Student: The target is an HPr family phosphocarrier from Ectothiorhodospiraceae: MNCQSEEHPQPNQGPTAVASQAMDIVNTLGLHARAAGKFSALAAEFPCQIRVTRGQRTVDGKSVMGLMMLAAGCGSQILVEAEGDQAEEALAALSRLVANGFDEGPGAPSPHPGDKGDD

The starting antibody Fv, numbered sequentially along each chain, is: VH: QVQLVQSGAEVKKPGASVKVSCKASGYTSTYYRIHWVRQAPGQGLEWMGRILFEYGKTKYAPRLQDRVTMTRDTSTSTVYMELSSLRSEDTAVYYCARQLDLDGIAYWGQGTTVTVSS VL: DVVMTQSPLSLPVTLGQPASISCKSSQSLLDVLLDTNLHWFQQRPGQSPRRLIYKASNRDSGVPDRFSGSGSGTDFTLKISRVEAEDVGVYYCMQSLELPLTFGQGTRLEIK

In silico complex, binder last:
Amino acid sequence: MNCQSEEHPQPNQGPTAVASQAMDIVNTLGLHARAAGKFSALAAEFPCQIRVTRGQRTVDGKSVMGLMMLAAGCGSQILVEAEGDQAEEALAALSRLVANGFDEGPGAPSPHPGDKGDD
Amino acid sequence: QVQLVQSGAEVKKPGASVKVSCKASGYTSTYYRIHWVRQAPGQGLEWMGRILFEYGKTKYAPRLQDRVTMTRDTSTSTVYMELSSLRSEDTAVYYCARQLDLDGIAYWGQGTTVTVSS
Amino acid sequence: DVVMTQSPLSLPVTLGQPASISCKSSQSLLDVLLDTNLHWFQQRPGQSPRRLIYKASNRDSGVPDRFSGSGSGTDFTLKISRVEAEDVGVYYCMQSLELPLTFGQGTRLEIK
């Protein structure tokens, strides 16, 4: 949600403003492999560019490997930016997915232990 | 358990449209996709497209994208597939199928026979 | 599009004997999560498809243990260790790595 009290309105043929939203990681395993898969799959439903930032690293929100490299654990915050067609709809959808803990919940059932690699 | 119940058989003339429904039950997550797959008599399976139920986002097979529309009604947990400008080669059994998480298609509806007589 | 090629297309088998069905994809089905996006379905006469194997080798709930899947990359195999009468039907492989989802042509298993 952009709150712009000092925005310079204006745009013309210039670059489109980027919509952005901070999102809190709430599931126990964080933005791990399957959560990153769900995030990227949902992001791919929208035509806009999506970038995700944690700290000094920004990655493509449609890239599972990129998302995993953020290493965003439970309790961390990510900044999600969307630019282009349906940008606000994408942020709303991704915000809901992240807020729901990627449909894992705080105590989501553990996957089969043998299906995860040790990291 | 998860069940997908489809609407009944349809007989159509060339040039008409058909709308097949698929009602999902027994699943509470909002993060799922419903796929549509058809099978002409004696033939294999052809993917038509899918819809992300929660947000109504669709992807269609390129061959069909000019004629197929998928929608959903969240209040009844029902998805719809409409195919327009029907031709005799659209005669097929039409299946809805639910994608389980990231593991591809898992559960199939009973199928809906659509017959297009020329 | 990813092309899926099954062989054989017709597979007569004697009851109690093993059966093997090959599926080949035009590109690797391995994703970045190290999952192989290849799935097997059985369609008995007059019925909807039923999933047997997902992600190349995982047997679905309720599927007899005489069914097994193997393979990686582009080459995959469905095996039935001892064919039973209820195994008659058409078997399809499907890839889910990319849209459009694509199926093999089907292998019709018959009892000879």
């Amino acid at each position: 949600m952009n709150c712009q009290s000092e925005e310079h309105p204006q745009p013309n043929q210039g670059p489109t403003a980027v919509a952005s939203q901070a999102m809190d990681i709430v599931n126990t395993l964080g933005l791990h492999a399957r959560a990153a898969g769900k995030f990227s799959a949902l992001a791919a439903e929208f035509p806009c560019q999506i970038r995700v930032t944690r700290g000094q690293r920004t990655v493509d929100g449609k890239s599972v490997m990129g998302l995993m490299m953020l290493a965003a654990g439970c309790g961390s915050q990510i900044l999600v930016e969307a630019e282009g067609d349906q940008a606000e709809e994408a942020l709303a959808a991704l915000s809901r997915l992240v807020a729901n803990g990627f449909d894992e919940g705080p105590g989501a059932p553990s996957p089969h232990p043998g299906d995860k690699g040790d990291d | 358990q998860v069940q997908l119940v489809q609407s009944g058989a349809e007989v159509k003339k060339p040039g008409a449209s058909v709308k097949v429904s698929c009602k999902a039950s027994g699943y509470t997550s909002t993060y799922y996709r419903i796929h549509w797959v058809r099978q002409a008599p004696g033939q294999g399976l052809e993917w038509m497209g899918r819809i992300l139920f929660e947000y109504g986002k669709t992807k269609y097979a390129p061959r069909l994208q000019d004629r197929v529309t998928m929608t959903r009604d969240t209040s009844t947990s029902t998805v719809y597939m409409e195919l327009s400008s029907l031709r005799s080669e659209d005669t097929a059994v039409y299946y809805c199928a639910r994608q389980l998480d990231l593991d591809g298609i898992a559960y199939w509806g009973q199928g809906t026979t659509v017959t297009v007589s020329s | 599009d990813v092309v899926m090629t099954q062989s054989p297309l017709s597979l007569p088998v004697t009851l109690g004997q093993p059966a093997s069905i090959s599926c080949k994809s035009s590109q690797s089905l391995l994703d970045v999560l190290l999952d192989t996006n290849l799935h097997w379905f059985q369609q008995r006469p007059g019925q909807s498809p039923r999933r047997l194997i997902y992600k190349a080798s995982n047997r679905d709930s309720g599927v007899p243990d005489r069914f097994s899947g193997s393979g990686s990359g582009t080459d995959f195999t469905l095996k039935i260790s001892r064919v039973e009468a209820e195994d008659v039907g058409v078997y399809y492989c499907m890839q889910s790595l990319e849209l459009p989802l694509t199926f093999g042509q089907g292998t019709r298993l018959e009892i000879k």

All structures and outcomes here are computed rather than measured, so real binding may differ.

The first round is VH R33->Y + VH L100->M. R33 forms a salt bridge with target E45 and hydrogen-bonds to the backbone of target A41, while L100 has no stable contact. Would I regret ordering this?

Tutor: No, predicted binding improves, and this becomes the template. In a shifted pose, VH Y33 lies against target E45 and hydrogen-bonds to it, VH M100 meets target P113, and VL V32 leaves target M65. Added packing may help, but neither swap can be credited alone.

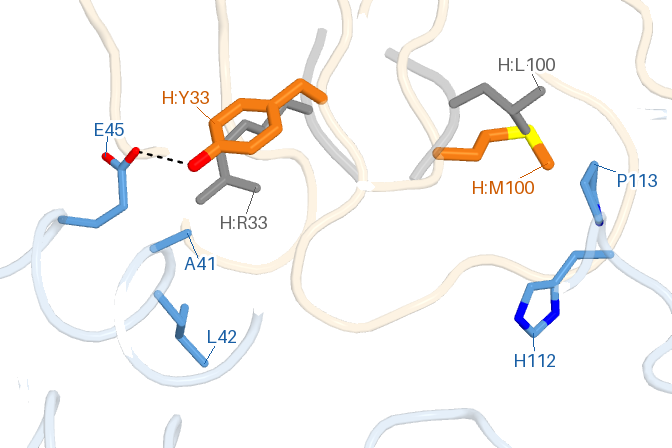
VH R33->Y + VH L100->M near target A41, E45 and P113, with old side chains gray, new ones orange and target residues blue. Only one of the repeated predictions is pictured each time, with dashes for its possible hydrogen bonds; some don't hold up in repeat predictions, and the text doesn't count them.

Student: In VH Y27->N + VL D35->E, neither old residue keeps a target contact. Does the pair make a weaker binder?

Tutor: No, a stronger one in the prediction, so both swaps carry forward. VH N27 stays unengaged, but VL E35 forms a salt bridge with target R34. Glutamate's extra carbon plausibly brings the charge within reach.

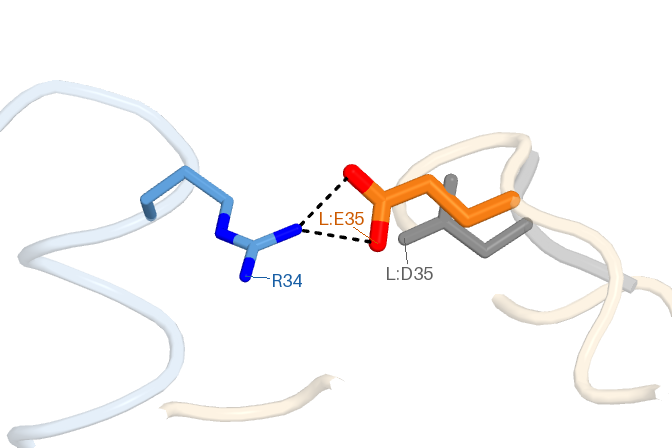
VL D35->E beside target R34.

Student: VH L52 rests on target E45, and VH D101 pairs with target R34 and K38. What does VH L52->Y + VH D101->L do to the complex?

Tutor: It is predicted to weaken it greatly, so the template stays. VH Y52 touches target L42, and VH L101 touches target K38. Losing the aspartate's salt bridges is a likely cost, which new VH Y31 contacts with target R96 and L97 apparently cannot repay.

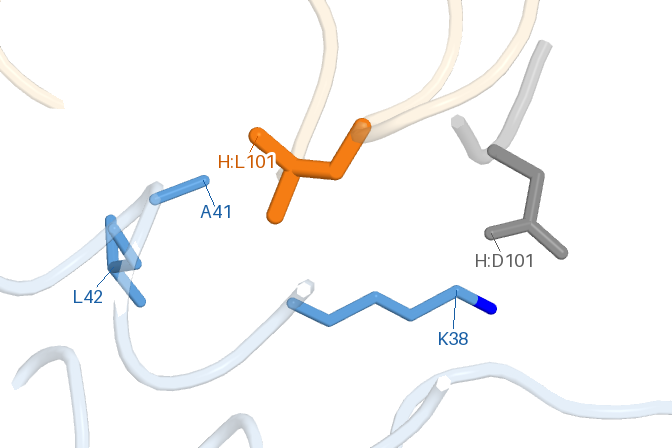
VH D101->L near target K38, A41 and L42, with the old binder overlaid on the new pose.

Student: VH Y33 bonds to target E45, while VH K57 lies along target E45 and F46 and hydrogen-bonds to Q86. Does VH Y33->R + VH K57->L outperform the template?

Tutor: No, it is expected to underperform badly. The pose moves, and VH R33 only grazes target A41. VH L57 keeps the packing but cannot bond to target Q86, so lost hydrogen bonds at both positions may be responsible.

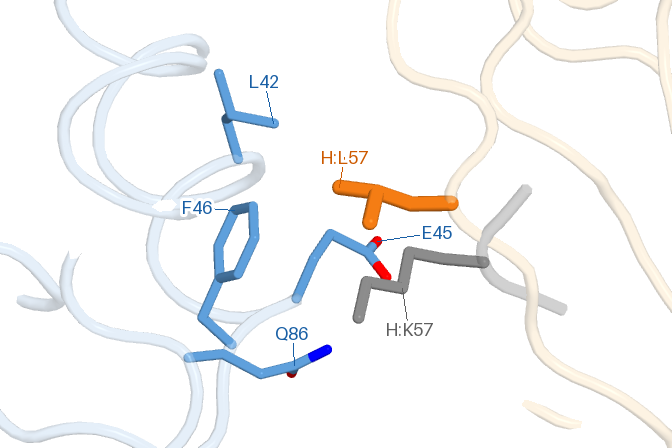
VH K57->L near target E45, F46 and Q86.

Student: VH Y32 has no lasting contact with the target. Is binding gained or reduced with VH Y32->I?

Tutor: Gained, by prediction, and the swap joins the template. VH I32 makes no stable contact either, but the binder resettles: VH T30 bonds to target N100, VH Y31 meets target L97, and VH Y55 meets target F46. Some contacts go, including the salt bridge from VH E54 to target R96. The benefit looks indirect, perhaps through how the loop sits.

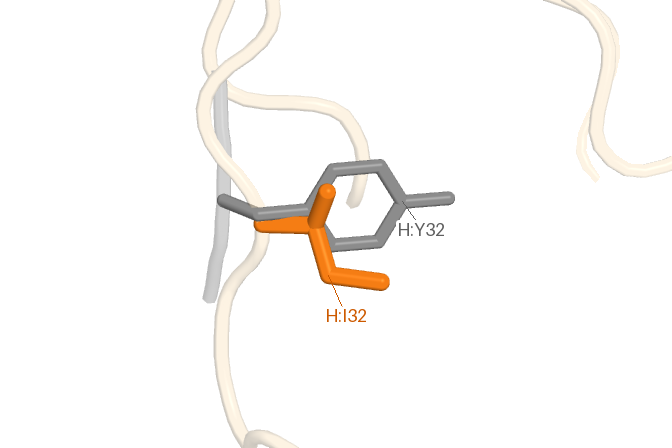
VH Y32->I, with no target residue near enough to draw.

Student: Would I regret ordering VH I32->N + VH K57->R? I32 is off the target, and K57 touches target E45, F46 and Q86.

Tutor: Probably; modelled binding gets worse. VH R57 holds target E45 and Q86 but not F46. As the pose moves, VH T30 loses target N100, VH Y31 loses target L97, and VH D101 loses target K38. Either swap could be undoing the previous round's seating.

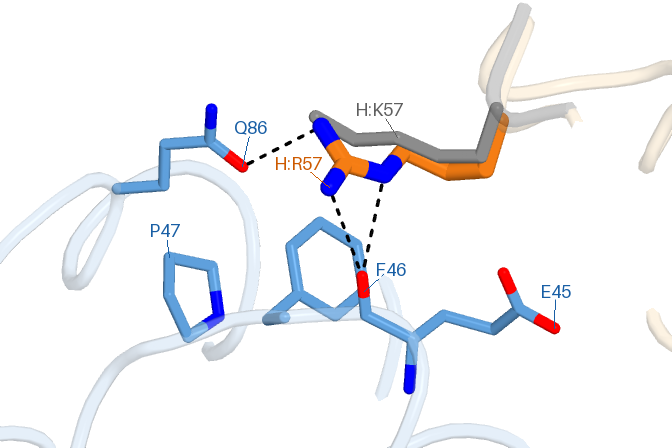
VH K57->R near target E45, F46 and Q86, with the old binder overlaid on the new pose.

Student: VH Y33 sits against target E45, and VH Y55 against target F46, E89 and A93. Does VH Y33->W + VH Y55->V make a weaker binder?

Tutor: Yes, it is predicted to be weaker. VH W33 hydrogen-bonds to target E45 in an altered pose, but VH V55 falls out of contact. Valine is probably too short to cover the patch that the ring reaches.

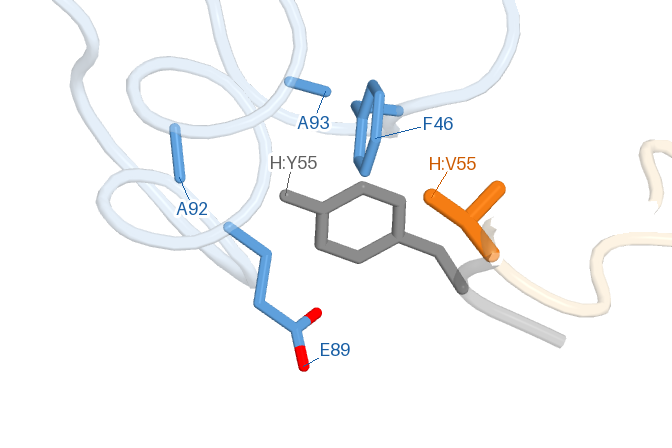
VH Y55->V near target F46, E89 and A93.

Student: VH Q99 has no regular partner, and VH L102 touches target G37 and K38. What does VH Q99->E + VH L102->I do to the complex?

Tutor: It strengthens it in the model, giving a new template. The pose adjusts, VH I102 leans on target R34, and VH Y31 bonds to the backbone of target K38. VH E99 finds no steady partner, and the contacts don't settle which swap helps.

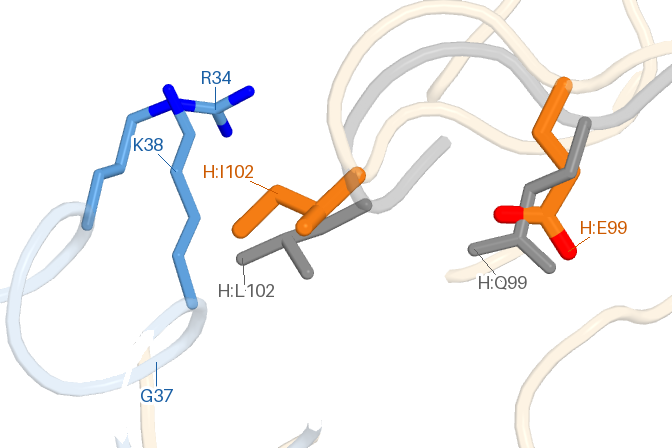
VH Q99->E + VH L102->I with target R34, G37 and K38.

Student: VH T28 just brushes target D103, while VH Y55 now covers target L42, F46 and A93. Does VH T28->V + VH Y55->R outperform the template?

Tutor: No, its predicted binding is far poorer. No reliable pose emerges, so I can only infer that a charged arginine suits this nonpolar patch badly.

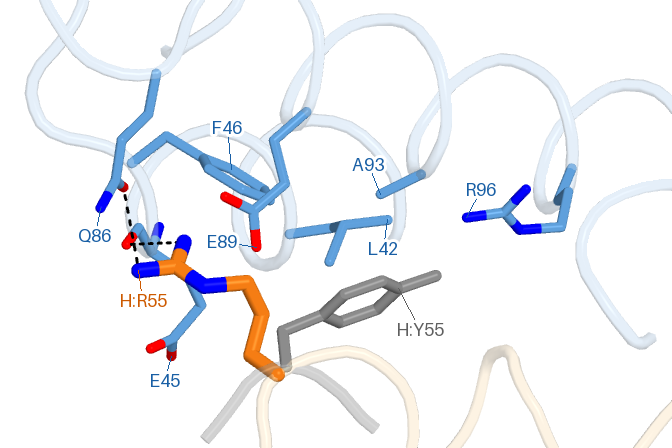
VH Y55->R near target L42, F46, A93 and R96.

Student: VH E54 hardly reaches target R96, and VH K57 still holds target E45, F46 and Q86. Is binding gained or reduced with VH E54->Y + VH K57->G?

Tutor: Sharply reduced, the model suggests, and the pose is too uncertain to read. Glycine has no side chain to replace lysine's packing and hydrogen bond, and it may loosen the loop, though the new tyrosine could also hurt.

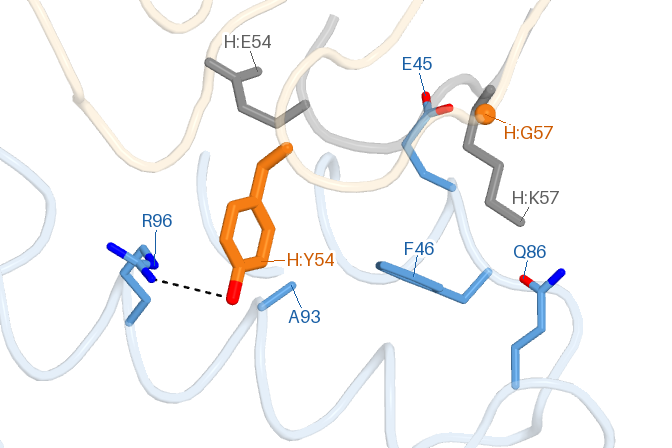
VH E54->Y + VH K57->G near target E45, F46, Q86 and R96.

Student: VH T30 nestles against target R96 and L97. Its backbone bonds to target R96 and D103, and its side chain to target N100 and D103. Would I regret ordering VH T30->D?

Tutor: Probably; computed binding gets much worse. The pose changes, and VH D30 and VH E54 both form salt bridges with target R96. However, threonine's hydrogen bonds vanish, as does the bond from VH Y31 to target K38. A small neutral hydroxyl seems to fit here, whereas a carboxylate may be repelled by target D103.

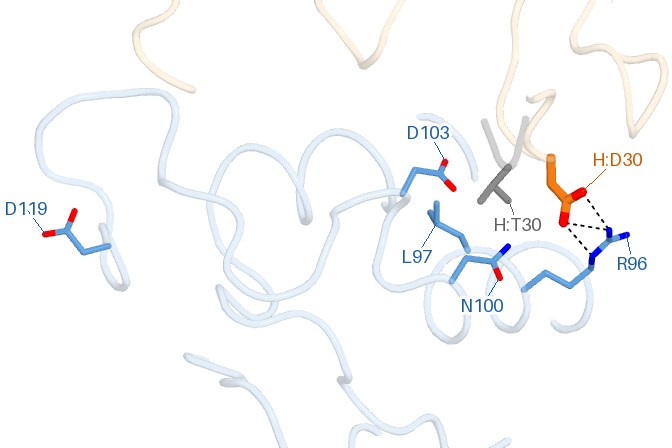
VH T30->D among target R96, L97, N100 and D103.

Student: VH Y55 contacts target L42, F46 and A93, and VH D103 pairs with target R34. Does VH Y55->V + VH D103->L make a weaker binder?

Tutor: Yes, far weaker by prediction, with no dependable pose. Giving up aromatic packing and a salt bridge together probably undermines separate parts of the interface.

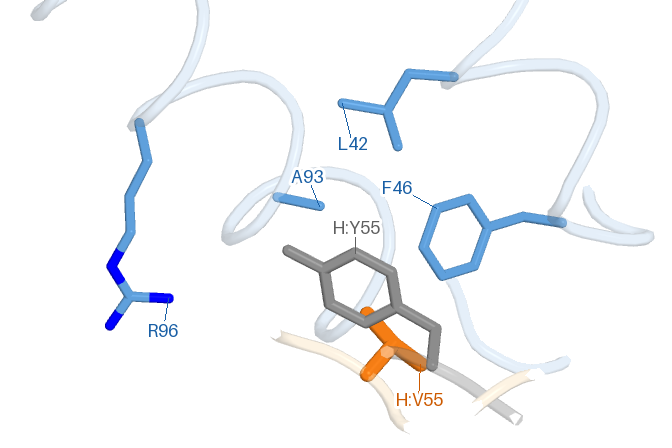
VH Y55->V near target L42, F46 and A93.

Student: What does VH Y33->K + VH K57->Y do to the complex? Both old residues touch target E45, and K57 also reaches target F46 and Q86.

Tutor: It is expected to weaken it severely, and the binder cannot be placed with confidence. Lysine near target E45 sounds attractive, but as with arginine at VH 33, charge may be no substitute for tyrosine's ring and hydroxyl. The loss of VH K57 could matter just as much.

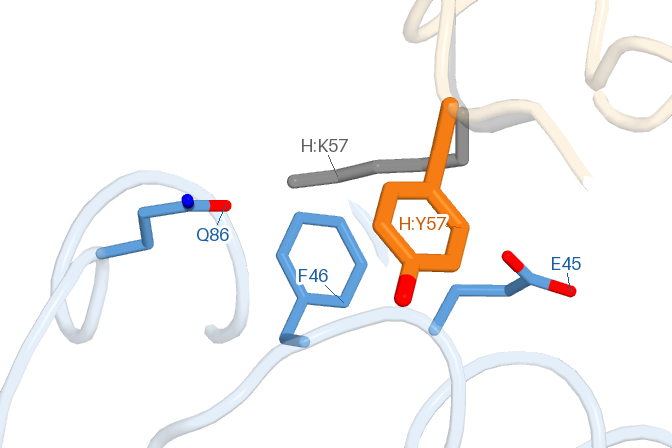
VH K57->Y near target E45, F46 and Q86, with the variant overlaid on the earlier design's pose.

Student: VH I102 rests on target R34, and VL T36 has no stable contact. Does VH I102->L + VL T36->N outperform the template?

Tutor: No, they are predicted to perform about alike, so the template stays. VH L102 returns to target G37 and K38, and VL N36 stays unengaged. VH D101 trades its salt bridge with target R34 for a hydrogen bond from its own backbone. Either leucine or isoleucine seems acceptable at VH 102.

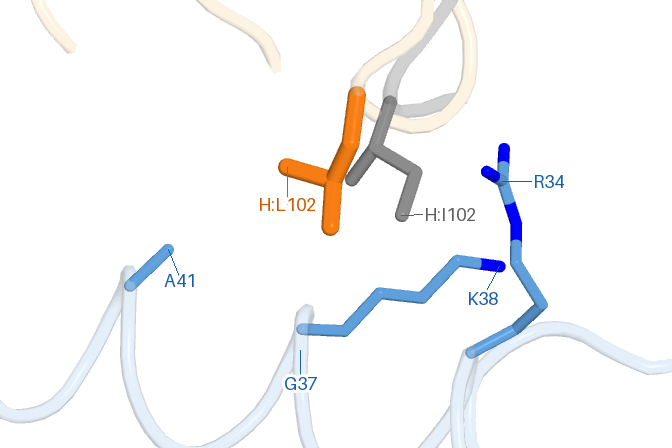
VH I102->L near target R34, G37 and K38.

Student: VH S29 skims target D103, while VH Y31 lies on target L42 and L97 and bonds to the K38 backbone. Is binding gained or reduced with VH S29->R + VH Y31->N?

Tutor: Reduced, in the model. With the pose shifted, VH R29 bonds to the backbone of target D103 but brings its positive charge near target K38. VH N31 keeps only target L42. Repulsion and the missing ring may both contribute.

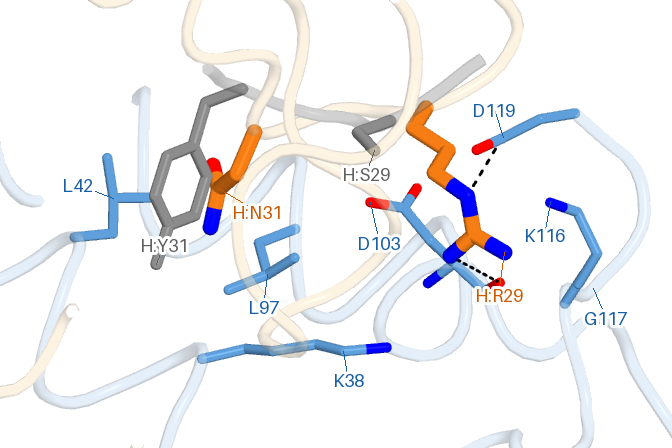
VH S29->R + VH Y31->N near target K38, L42, L97 and D103.

Student: Would I regret ordering VH S29->R + VH Y33->S? S29 only skims target D103, and Y33 both packs against and bonds to target E45.

Tutor: Probably; predicted binding is far worse. VH R29 again sits near target K38, VH S33 loses target E45, and VH Y31 slips off target K38 and L97 as the pose moves. Serine's hydroxyl presumably lacks the reach of tyrosine's.

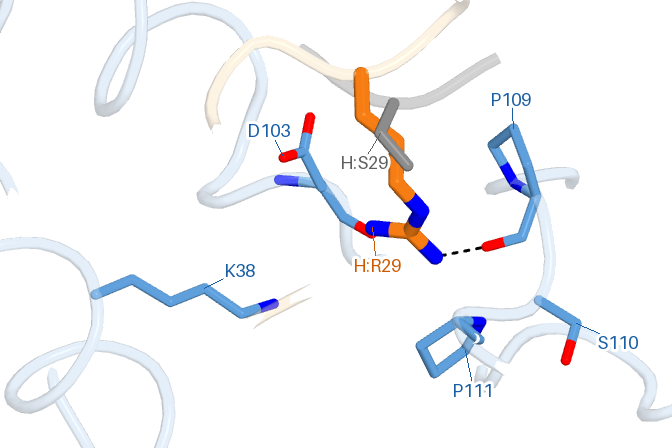
VH S29->R near target K38 and D103, with the old binder overlaid on the new pose.

Student: Which design comes out best overall?

Tutor: The template carrying VH Y27->N + Y32->I + R33->Y + Q99->E + L100->M + L102->I and VL D35->E. It is predicted to bind far better than the start, with a confidently modelled interface: VH: QVQLVQSGAEVKKPGASVKVSCKASGNTSTYIYIHWVRQAPGQGLEWMGRILFEYGKTKYAPRLQDRVTMTRDTSTSTVYMELSSLRSEDTAVYYCAREMDIDGIAYWGQGTTVTVSS VL: DVVMTQSPLSLPVTLGQPASISCKSSQSLLDVLLETNLHWFQQRPGQSPRRLIYKASNRDSGVPDRFSGSGSGTDFTLKISRVEAEDVGVYYCMQSLELPLTFGQGTRLEIK

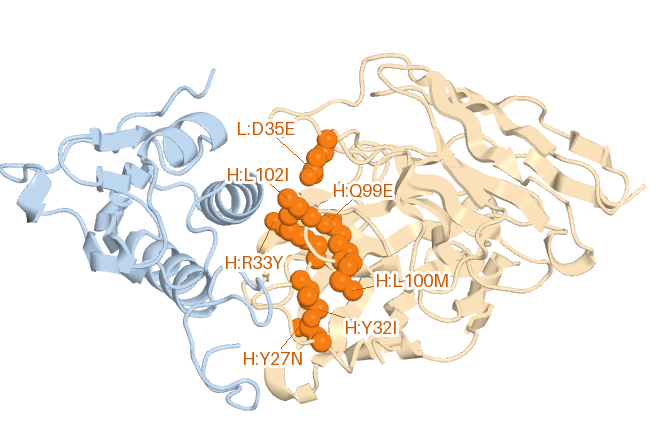
The whole final complex, with the target pale blue, the binder pale orange and side chains that differ from the start as orange spheres.

Student: So what does this target want from a binder?

Tutor: The predictions favor acidic side chains at VH 101, VH 103 and VL 35 around target R34, with VH D101 also reaching target K38. Around target E45, they favor tyrosine at VH 33 alongside VH R50, L52 and K57, the lysine also bonding to target Q86.

Nonpolar surfaces call for rings or aliphatic groups: VH Y31 and Y55 cover target L42, F46, A93 and L97, while VL V32 and L33 meet target V64. At VH 30, threonine is strongly preferred to aspartate, and at VH 32 isoleucine beats tyrosine without a direct contact.

Most other swaps come in pairs, so their individual effects are less certain. Still, the predictions argue against shrinking the contacting tyrosines, replacing VH K57, making the interface aspartates nonpolar, or adding positive charge beside target K38.